Reading a nanobody's grip on a small helical protein, one mutant at a time

The surface our binder covers is a patch on two helical stretches of the target and the loop between them. Its middle is greasy, with aromatic and aliphatic side chains, and its edges are polar, with several acidic residues. The target is a DUF3791 domain-containing protein from Lentisphaerota, and the binder is a nanobody, a single antibody domain that reaches out with three loops, CDR1, CDR2 and CDR3. Everything here, structures and binding outcomes alike, was computed from modelled complexes, and none of it was measured.

The target sequence: MTQEEKKLAFISFCVEEYKTRIGAEGGKVMDFFRRNGVLDYLLENYEVLHSFGANEIIKDIECFLRNRNKSL
The starting nanobody: QVKLQESGGGLVQPGGSLRLSCASSVPLRSFNIMGWYRQAPGKQRELVAGILRMGSTAYADSVKGRFTISRDDAKNTVFLQMNSLTTEDTAVYYCNAIALDGGSTYSYWGQGTQVTVSS

The two are predicted to dock like this:
């Protein structure tokens, strides 16, 4: 897989895990991530973030959003 | 101005240990990710260890079981304990921190500290 394909797979993984955790629609989650800087955060920091497990990444995203007073 | 300053590098024999420190001019809770990277001569910089704001850690396969990243929020310092060192660990080690502000990601780097593992 190319580096770009790995980054896209990682983003898709995070969206699906978050969707499952909160019971939301995938389209809503993707748009919410894009508007609130989560997508850019995940892409720009792929190298370090993809080394953490699913539970750790979702908790990190929730902490990121909570500290910015954002919810879906 | 965010400043990161590494210390604790040096010359050590194979099998030895070193503890690197990265002092931050601002509270560590200002960062979402902190980490240690290294670059050996003629090689690309590589992630060694990372720590998230919530405390979770991750390591490169080459250092698992030998290196430990930790943080001391009261001292504004991130540490890298390096045990069972080999010549392959010889590199300049860099501290990195990632902050989020206004929807933007900001990356900060220290100047690096040399670690040399040699007989």
């Amino acid at each position: 897989m190319t580096q770009e394909e790995k980054k896209l797979a990682f983003i898709s993984f995070c969206v699906e895990e978050y969707k499952t955790r909160i019971g939301a629609e995938g389209g809503k989650v993707m748009d919410f991530f894009r508007r609130n800087g989560v997508l850019d955060y995940l892409l720009e920091n792929y190298e370090v973030l993809h080394s953490f497990g699913a539970n750790e990444i979702i908790k990190d995203i929730e902490c990121f959003l909570r500290n910015r007073n954002k919810s879906l | 101005q965010v400043k990161l300053q590494e210390s604790g590098g040096g010359l050590v024999q194979p099998g030895g240990s070193l503890r690197l420190s990265c002092a931050s001019s601002v509270p560590l809770r200002s960062f979402n990710i902190m980490g240690w990277y290294r670059q050996a001569p003629g090689k690309q910089r590589e992630l060694v260890a990372g720590i998230l704001r919530m405390g979770s850690t991750a390591y490169a396969d080459s250092v698992k079981g030998r290196f430990t990243i930790s943080r001391d929020d009261a001292k504004n310092t991130v540490f890298l304990q390096m045990n069972s060192l080999t010549t392959e660990d010889t590199a300049v080690y860099y501290c990195n921190a990632i902050a989020l502000d206004g929807g933007s990601t900001y990356s900060y780097w220290g100047q690096g500290t040399q670690v040399t593992v040699s007989s």

Residues are counted straight along each chain, not by an antibody numbering scheme. In the starting model, the binder's Ile33 in CDR1 sat at the heart of the contact, against the target's Tyr41, Asn45, Val48 and Leu49. The binder's Asn32 lay beside Tyr41. From CDR2, Leu52, Ser56 and Ala58 all met the target's Phe52, while Met54 reached Cys63. From CDR3, Leu100 touched Tyr41 and Phe64, and Thr105 hydrogen-bonded to Glu44. That design was our first incumbent. Each mutant was compared with the incumbent of its moment, and took its place only if predicted to be better.

1. The first mutant carried two CDR2 replacements, Leu52Ile and Ser56Asp. Relative to the incumbent, the pair made the nanobody a poorer predicted binder of the target, so the starting design stayed. Leu52 had rested on the target's Phe52 and Asp60; Ile52 kept Phe52 but swapped Asp60 for Glu56. Ser56 had touched Phe52 and Glu56, and Asp56 was left against Glu56 alone. Two negative charges side by side should repel, which is the likeliest reason, though the pair was never split.

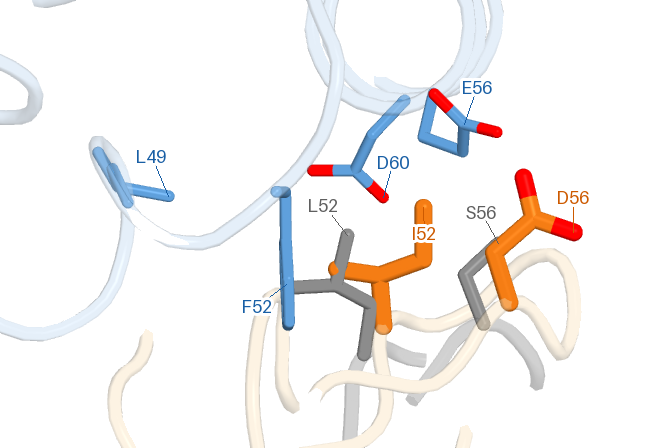
Leu52Ile and Ser56Asp in close-up, with the old side chains gray, the new ones orange, and the target's Leu49, Phe52, Glu56 and Asp60 blue. In every panel, a dashed line is a polar contact in that particular model; the text counts only contacts that most of the models share.

2. Next came a single CDR3 replacement, Leu100Val. It would seem that this left predicted affinity for the target higher, and the mutant became the incumbent. The contacts hardly tell us why: Leu100 had lain against the target's Tyr41 and Phe64, and Val100 lay against the same two. Valine is smaller and still nonpolar, so perhaps it simply fits better there, but that is a guess.

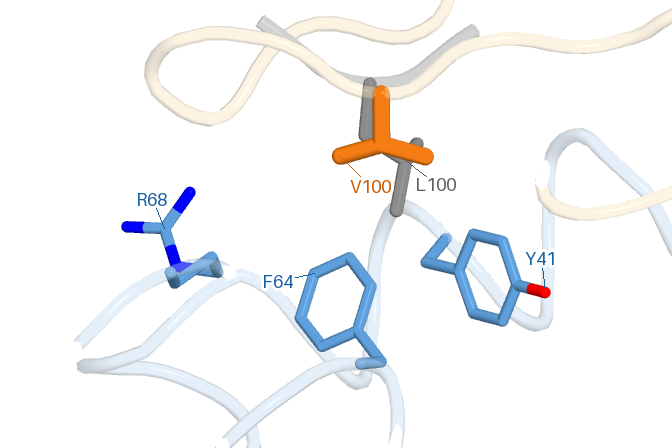
Leu100Val in close-up, with the target's Tyr41, Phe64 and Arg68.

3. The third mutant paired Asn32Ser in CDR1 with Val100Met in CDR3. Relative to the incumbent, predicted binding deteriorated, and Val100 kept its place. Ser32 still touched the target's Tyr41, as Asn32 had, and Met100 still touched Tyr41 and Phe64. The binder's Ile98 even picked up the target's Asn45. So the contact list doesn't account for the loss. Serine is shorter than asparagine and methionine longer than valine; either change of size could be to blame.

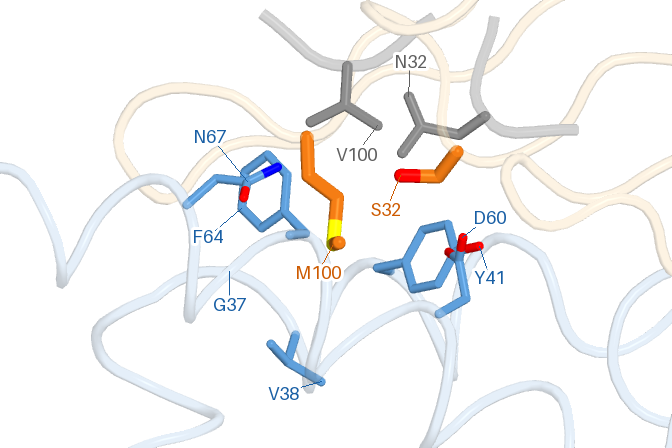
Asn32Ser and Val100Met in close-up, with the target's Gly37, Val38, Tyr41, Asp60, Phe64 and Asn67.

4. Then Ile33Thr in CDR1 was tried together with Gly103Arg in CDR3. I'd call the pair a heavy loser for binding the target, by prediction, and the incumbent stood. Ile33 had covered the target's Tyr41, Asn45, Val48 and Leu49. Thr33 kept only Val48 and a hydrogen bond to Asn45. Gly103 had been just within reach of Arg68, whereas the side chain of Arg103 hydrogen-bonded to the backbone of the target's Arg34. My inference is that a small polar residue fills the greasy centre poorly, and that the new bond, with others gained nearby, did not make up for it.

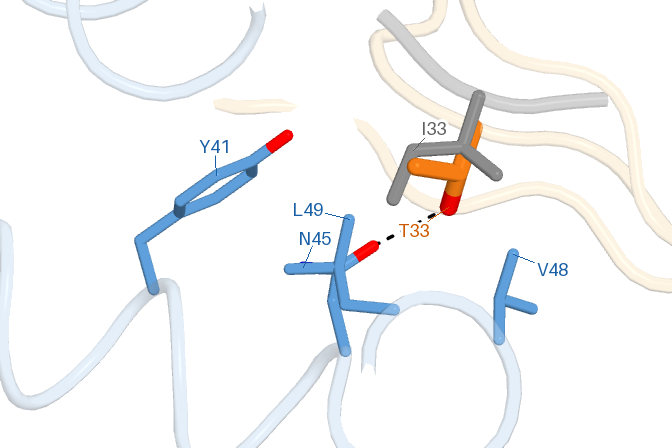
Ile33Thr in close-up, with the target's Tyr41, Asn45, Val48 and Leu49.

5. The next replacement was Gly50Ile, at the start of CDR2. With it engineered in, the target was predicted to find the nanobody a much looser partner, so the incumbent was kept. Gly50 had made only marginal contact with the target's Val48 and Phe52. With Ile50 the model could not settle on a trustworthy arrangement, so there are no new contacts to read. Glycine has no side chain, and the likely trouble is that isoleucine brings bulk where there was little room.

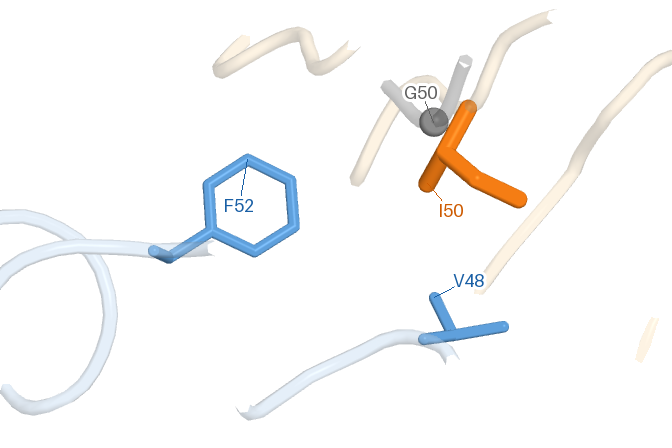
Gly50Ile in close-up, with the target's Val48 and Phe52.

6. Position 50 came up again in a double mutant, Gly50Arg with Ile51Trp. Relative to the incumbent, these made a far poorer predicted binder of the target, and nothing was carried forward. Gly50 had grazed Val48 and Phe52, and Ile51 had grazed Phe52. Again no reliable placement emerged for the new side chains. Both are much larger than what they replaced, so crowding is a fair suspicion, but we can't say which one did the harm.

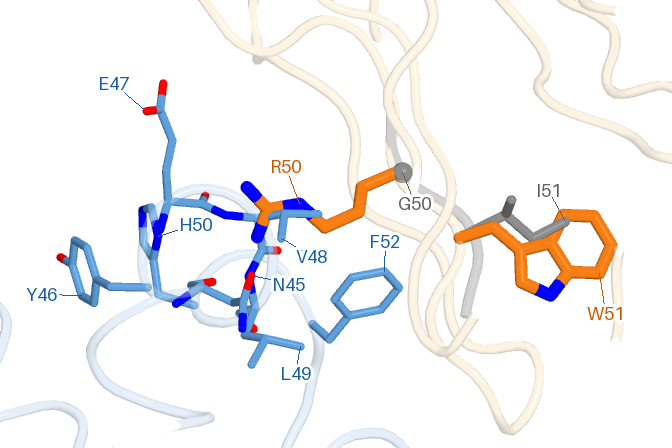
Gly50Arg and Ile51Trp laid onto the earlier design's pose, with the target's Asn45, Tyr46, Glu47, Val48, Leu49, His50 and Phe52.

7. Now Arg53Leu in CDR2 went in with Gly103Lys in CDR3. It would seem that the two together left predicted affinity for the target higher, and both joined the incumbent. Arg53 had only brushed the target's Cys63 and Asn67; Leu53 settled against Cys63. Gly103 had been near Arg68, and the side chain of Lys103 now hydrogen-bonded to the backbone of the target's Arg35. A nonpolar side chain plausibly suits Cys63 better than a charged one, but the credit has to be shared.

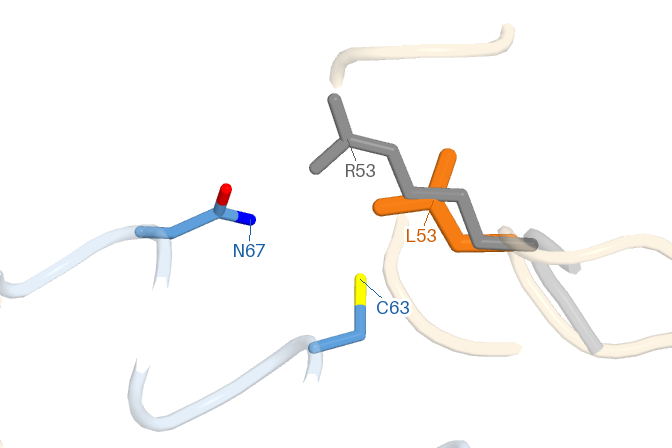
Arg53Leu in close-up, with the target's Cys63 and Asn67.

8. The following mutant held Leu52Phe and Thr57Leu, both in CDR2. Relative to the incumbent, predicted binding deteriorated badly, so Leu52 and Thr57 remained. Leu52 had sat on the target's Phe52 and Asp60, while Thr57 lay at the margin of Phe52. Neither new side chain could be placed with confidence. Both replacements add size, which may be more than this stretch can take, though the model doesn't show it directly.

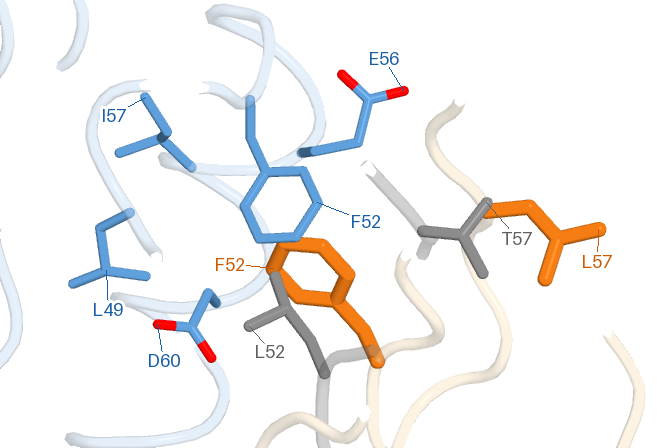
Leu52Phe and Thr57Leu in close-up, with the target's Leu49, Phe52, Glu56, Ile57 and Asp60.

9. A lone CDR3 replacement followed, Thr105Tyr. I'd call it a clear loser for binding the target, with a large predicted drop, and Thr105 stayed. On paper it looked harmless: Thr105 had touched the target's Tyr41 and hydrogen-bonded to Glu44, and Tyr105 did both and lay against Glu44 as well. What went missing was the contact between the binder's Asn32 and Tyr41. Perhaps the bulky ring disturbed its neighbour, but one lost contact hardly explains so large a fall.

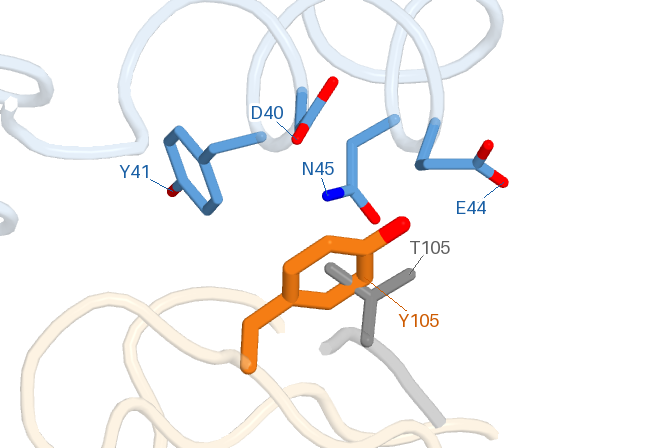
Thr105Tyr in close-up, with the target's Asp40, Tyr41, Glu44 and Asn45.

10. Here Asn32Gln in CDR1 was joined by Ser104Gly in CDR3. With both engineered in, the target was predicted to find the nanobody a tighter partner, and they were carried forward. Asn32 had merely rested on Tyr41. Gln32 hydrogen-bonded to the target's Tyr41 and Asp60, also to the backbone of Asp60, and lay against Asp60, Cys63 and Phe64. Ser104 had made no lasting contact, and Gly104 came only to the fringe of Arg68. CDR3 also gained backbone hydrogen bonds, from Asp101 to Arg68 and from Gly102 to the backbone of Asn67, while Leu53 and Met54 let go of Cys63. Glutamine's longer polar side chain probably helped, but Gly104 may have too.

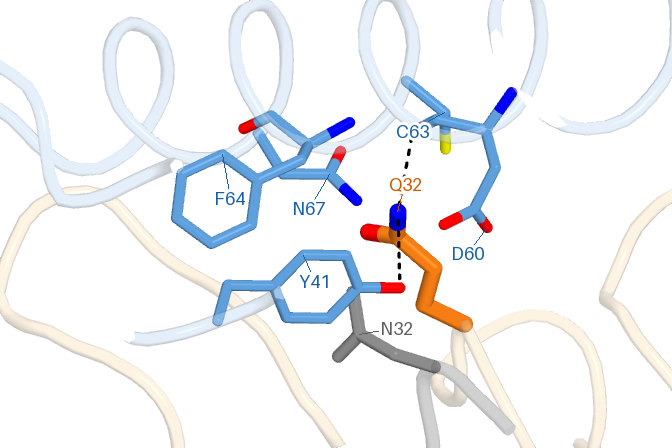
Asn32Gln in close-up, with the target's Tyr41, Asp60, Cys63, Phe64 and Asn67.

11. Leu52Tyr in CDR2 and Asp101Asn in CDR3 came next. Relative to the incumbent, the pair made a far poorer predicted binder of the target, and was dropped. Leu52 had been resting on the target's Phe52, and Asp101 had offered Arg68 a hydrogen bond from its backbone. The model gave no dependable position for either new residue. Tyrosine is larger than leucine and carries a polar hydroxyl, so it is the more obvious suspect, but only a suspect.

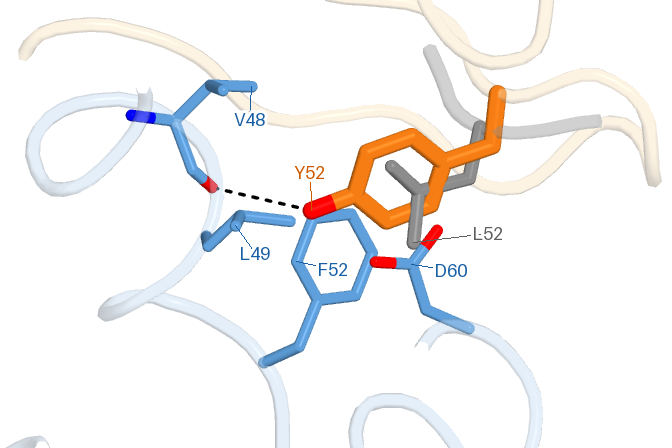
Leu52Tyr in close-up, with the target's Val48, Leu49, Phe52 and Asp60.

12. Next, Ile33Met in CDR1 with Gly102Ser in CDR3. It would seem that these left predicted affinity for the target about where it was, so the incumbent stayed. Met33 touched the same four target residues as Ile33: Tyr41, Asn45, Val48 and Leu49. Ser102 kept the backbone-to-backbone hydrogen bond with Asn67 that Gly102 had made. One nonpolar side chain standing in for another, and a bond that needs no side chain, fit a flat result.

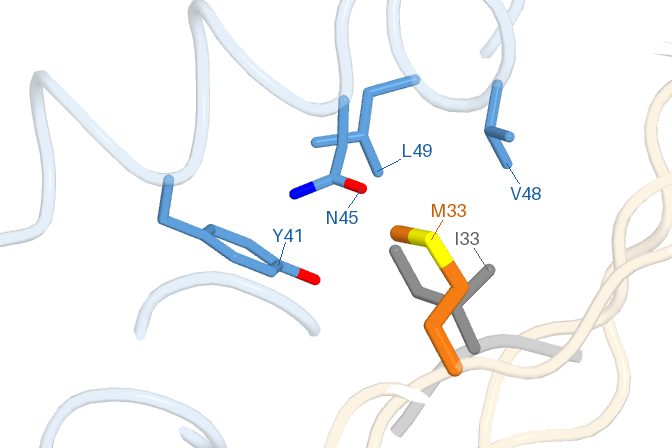
Ile33Met in close-up, with the target's Tyr41, Asn45, Val48 and Leu49.

13. Then Gln32Phe in CDR1 and Ile98Gln in CDR3. Relative to the incumbent, predicted binding deteriorated sharply, and Gln32 was retained. Phe32 lay against the target's Tyr41, Cys63, Phe64 and Asn67, but gave up every hydrogen bond Gln32 had made to Tyr41 and Asp60. Ile98 had skirted Tyr41 and Asn45; Gln98 rested on Asn45. Gly102 also lost its bond to Asn67. A ring with no polar group can't satisfy Asp60, which is my best reading, with Gln98 as a possible accomplice.

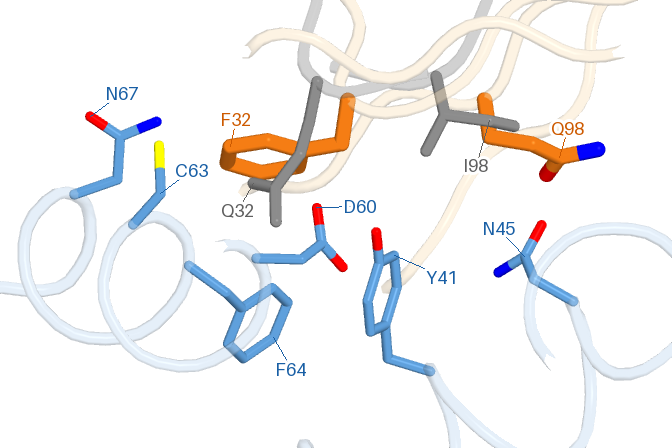
Gln32Phe and Ile98Gln in close-up, with the target's Tyr41, Asn45, Asp60, Cys63, Phe64 and Asn67.

14. Position 50 returned alone, as Gly50Leu. I'd call it a loser for binding the target, and by a wide predicted margin; Gly50 stayed. This time the contacts could be read. Gly50 had only skimmed Val48, while Leu50 sat firmly on the target's Val48 and Phe52. But the whole binder shifted, and Gln32 lost its hydrogen bond to Tyr41. The added bulk seems to have bought local contact at the expense of the overall fit.

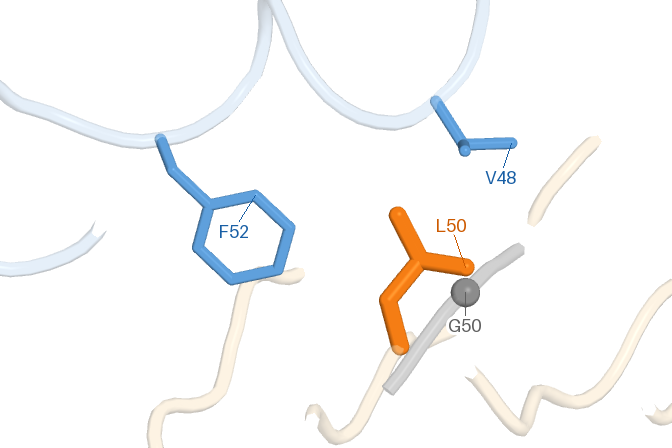
Gly50Leu in close-up, with the target's Val48 and Phe52.

15. Two CDR2 replacements followed, Met54Ile and Thr57Ile. With both engineered in, the target was predicted to find the nanobody a tighter partner, and the mutant became the incumbent. Met54 had lain against the target's Glu56 and Lys59; Ile54 lay against Lys59 and Asp60. Residue 57 stayed at the edge of Phe52 either way. Nearby, the binder's Leu52 gained Leu49 and Leu53 regained Cys63. Those extra nonpolar contacts may be the benefit, but which replacement brought them is unresolved.

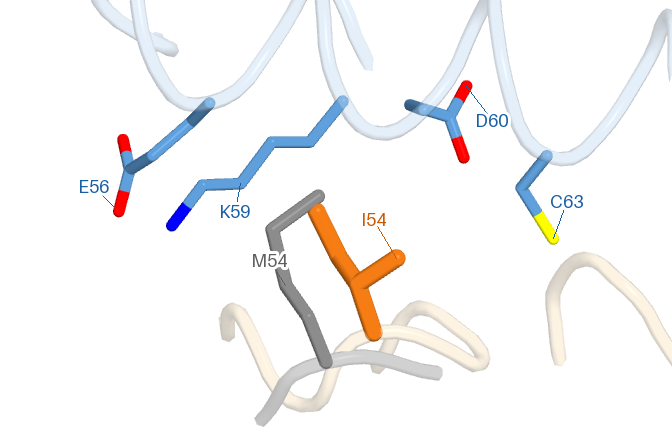
Met54Ile in close-up, with the target's Glu56, Lys59, Asp60 and Cys63.

16. Asp101Ser in CDR3 was tested by itself. Relative to the incumbent, it made a roughly equivalent predicted binder of the target, so Asp101 was left in place. Asp101 had used its backbone to hydrogen-bond to the target's Arg68, and Ser101 did the same. Since the side chain wasn't making that contact, changing it would be expected to matter little.

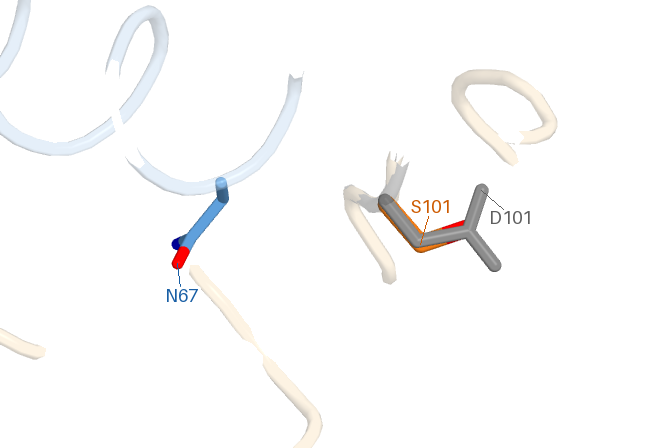
Asp101Ser in close-up, with the target's Asn67.

17. Gln32Met in CDR1 was then combined with Ser56Lys in CDR2. It would seem that the two left predicted affinity for the target much lower, and the incumbent held. Gln32 had been hydrogen-bonding to Tyr41, Asp60 and Asn67; Met32 could only lie against Tyr41, Ile61 and Phe64. Ser56 had hydrogen-bonded to the target's Glu56, and Lys56 touched Glu56 and Phe52 without that bond. The pose moved, and Ile33 lost Asn45 and Leu49. Losing the polar group at 32 is a likely cause, but not an isolated one.

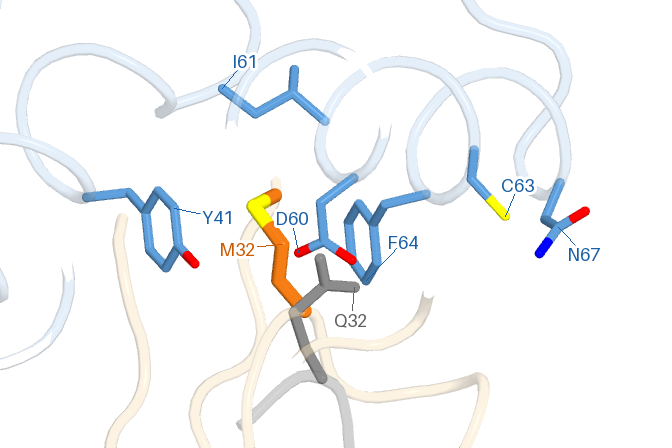
Gln32Met in close-up, with the target's Tyr41, Asp60, Ile61, Cys63, Phe64 and Asn67.

18. Finally, Ile33Thr in CDR1 was paired with Thr105Glu in CDR3. Relative to the incumbent, predicted binding deteriorated, and neither was kept. Ile33 had touched the target's Tyr41, Asn45, Val48 and Leu49; Thr33 kept Tyr41 and a hydrogen bond to Asn45, but lost the nonpolar pair. Thr105 had hovered near Phe64 and Arg68, and Glu105 lay on Tyr41, close to Glu44. A weaker greasy contact and a clash of like charges both point the same way.

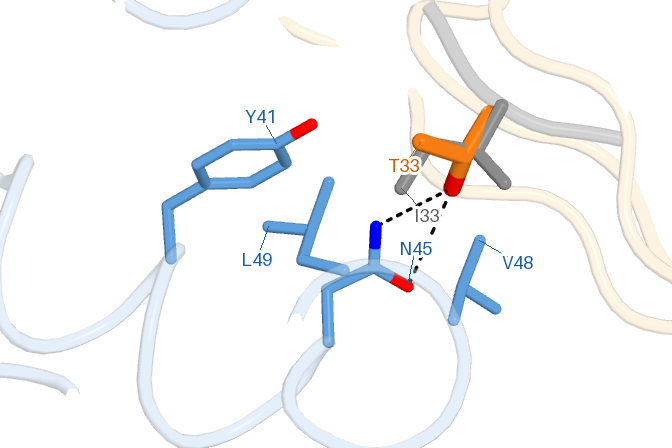
Ile33Thr in close-up, with the target's Tyr41, Asn45, Val48 and Leu49.

The overall best was therefore the mutant with Met54Ile and Thr57Ile, which also carried Leu100Val, Arg53Leu, Gly103Lys, Asn32Gln and Ser104Gly. It was predicted to bind far better than the starting nanobody, in a confidently modelled pose.

The final nanobody: QVKLQESGGGLVQPGGSLRLSCASSVPLRSFQIMGWYRQAPGKQRELVAGILLIGSIAYADSVKGRFTISRDDAKNTVFLQMNSLTTEDTAVYYCNAIAVDGKGTYSYWGQGTQVTVSS

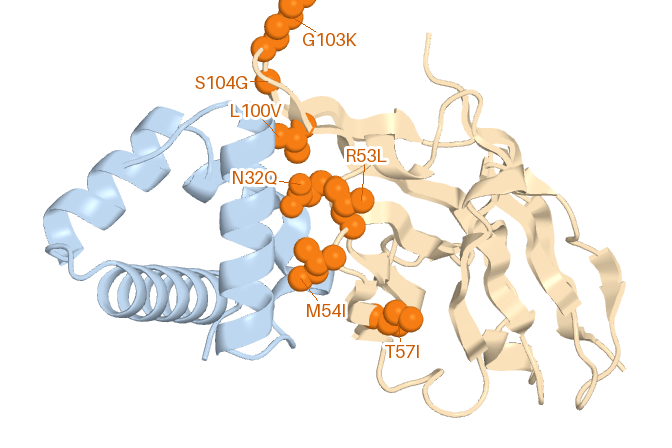
The whole final complex, with the target pale blue, the binder pale orange, and the side chains that differ from the start as orange spheres.

So what does this target want from a binder? The predictions favor a nonpolar side chain at 33, over the target's Tyr41, Val48 and Leu49: isoleucine and methionine came out alike, and threonine lost ground in both of its pairings. At 32 they favor glutamine, long and polar enough to reach Tyr41 and Asp60. Serine, phenylalanine and methionine all fared worse there, though always in company.

In CDR2, keep glycine at 50, since every larger residue tried there came with a steep predicted loss. Keep leucine at 52, against the target's Phe52; isoleucine, phenylalanine and tyrosine were all in losing pairs. Leucine at 53 and isoleucine at 54 look good beside Cys63 and Lys59, though each arrived with a partner. Serine at 56 suits Glu56; aspartate and lysine both sat in poorer mutants.

In CDR3, a small nonpolar valine at 100 is favored, and that replacement was tested alone. At 101 and 102 the backbone does the work, so the side chain seems to matter little, at least for serine. At 105, keep threonine: tyrosine lost heavily by itself, and glutamate would put a negative charge near Glu44.

In short, the predictions favor grease over the middle, a well-placed polar group at 32, and restraint with bulk at 50 and with negative charge near the target's acidic residues.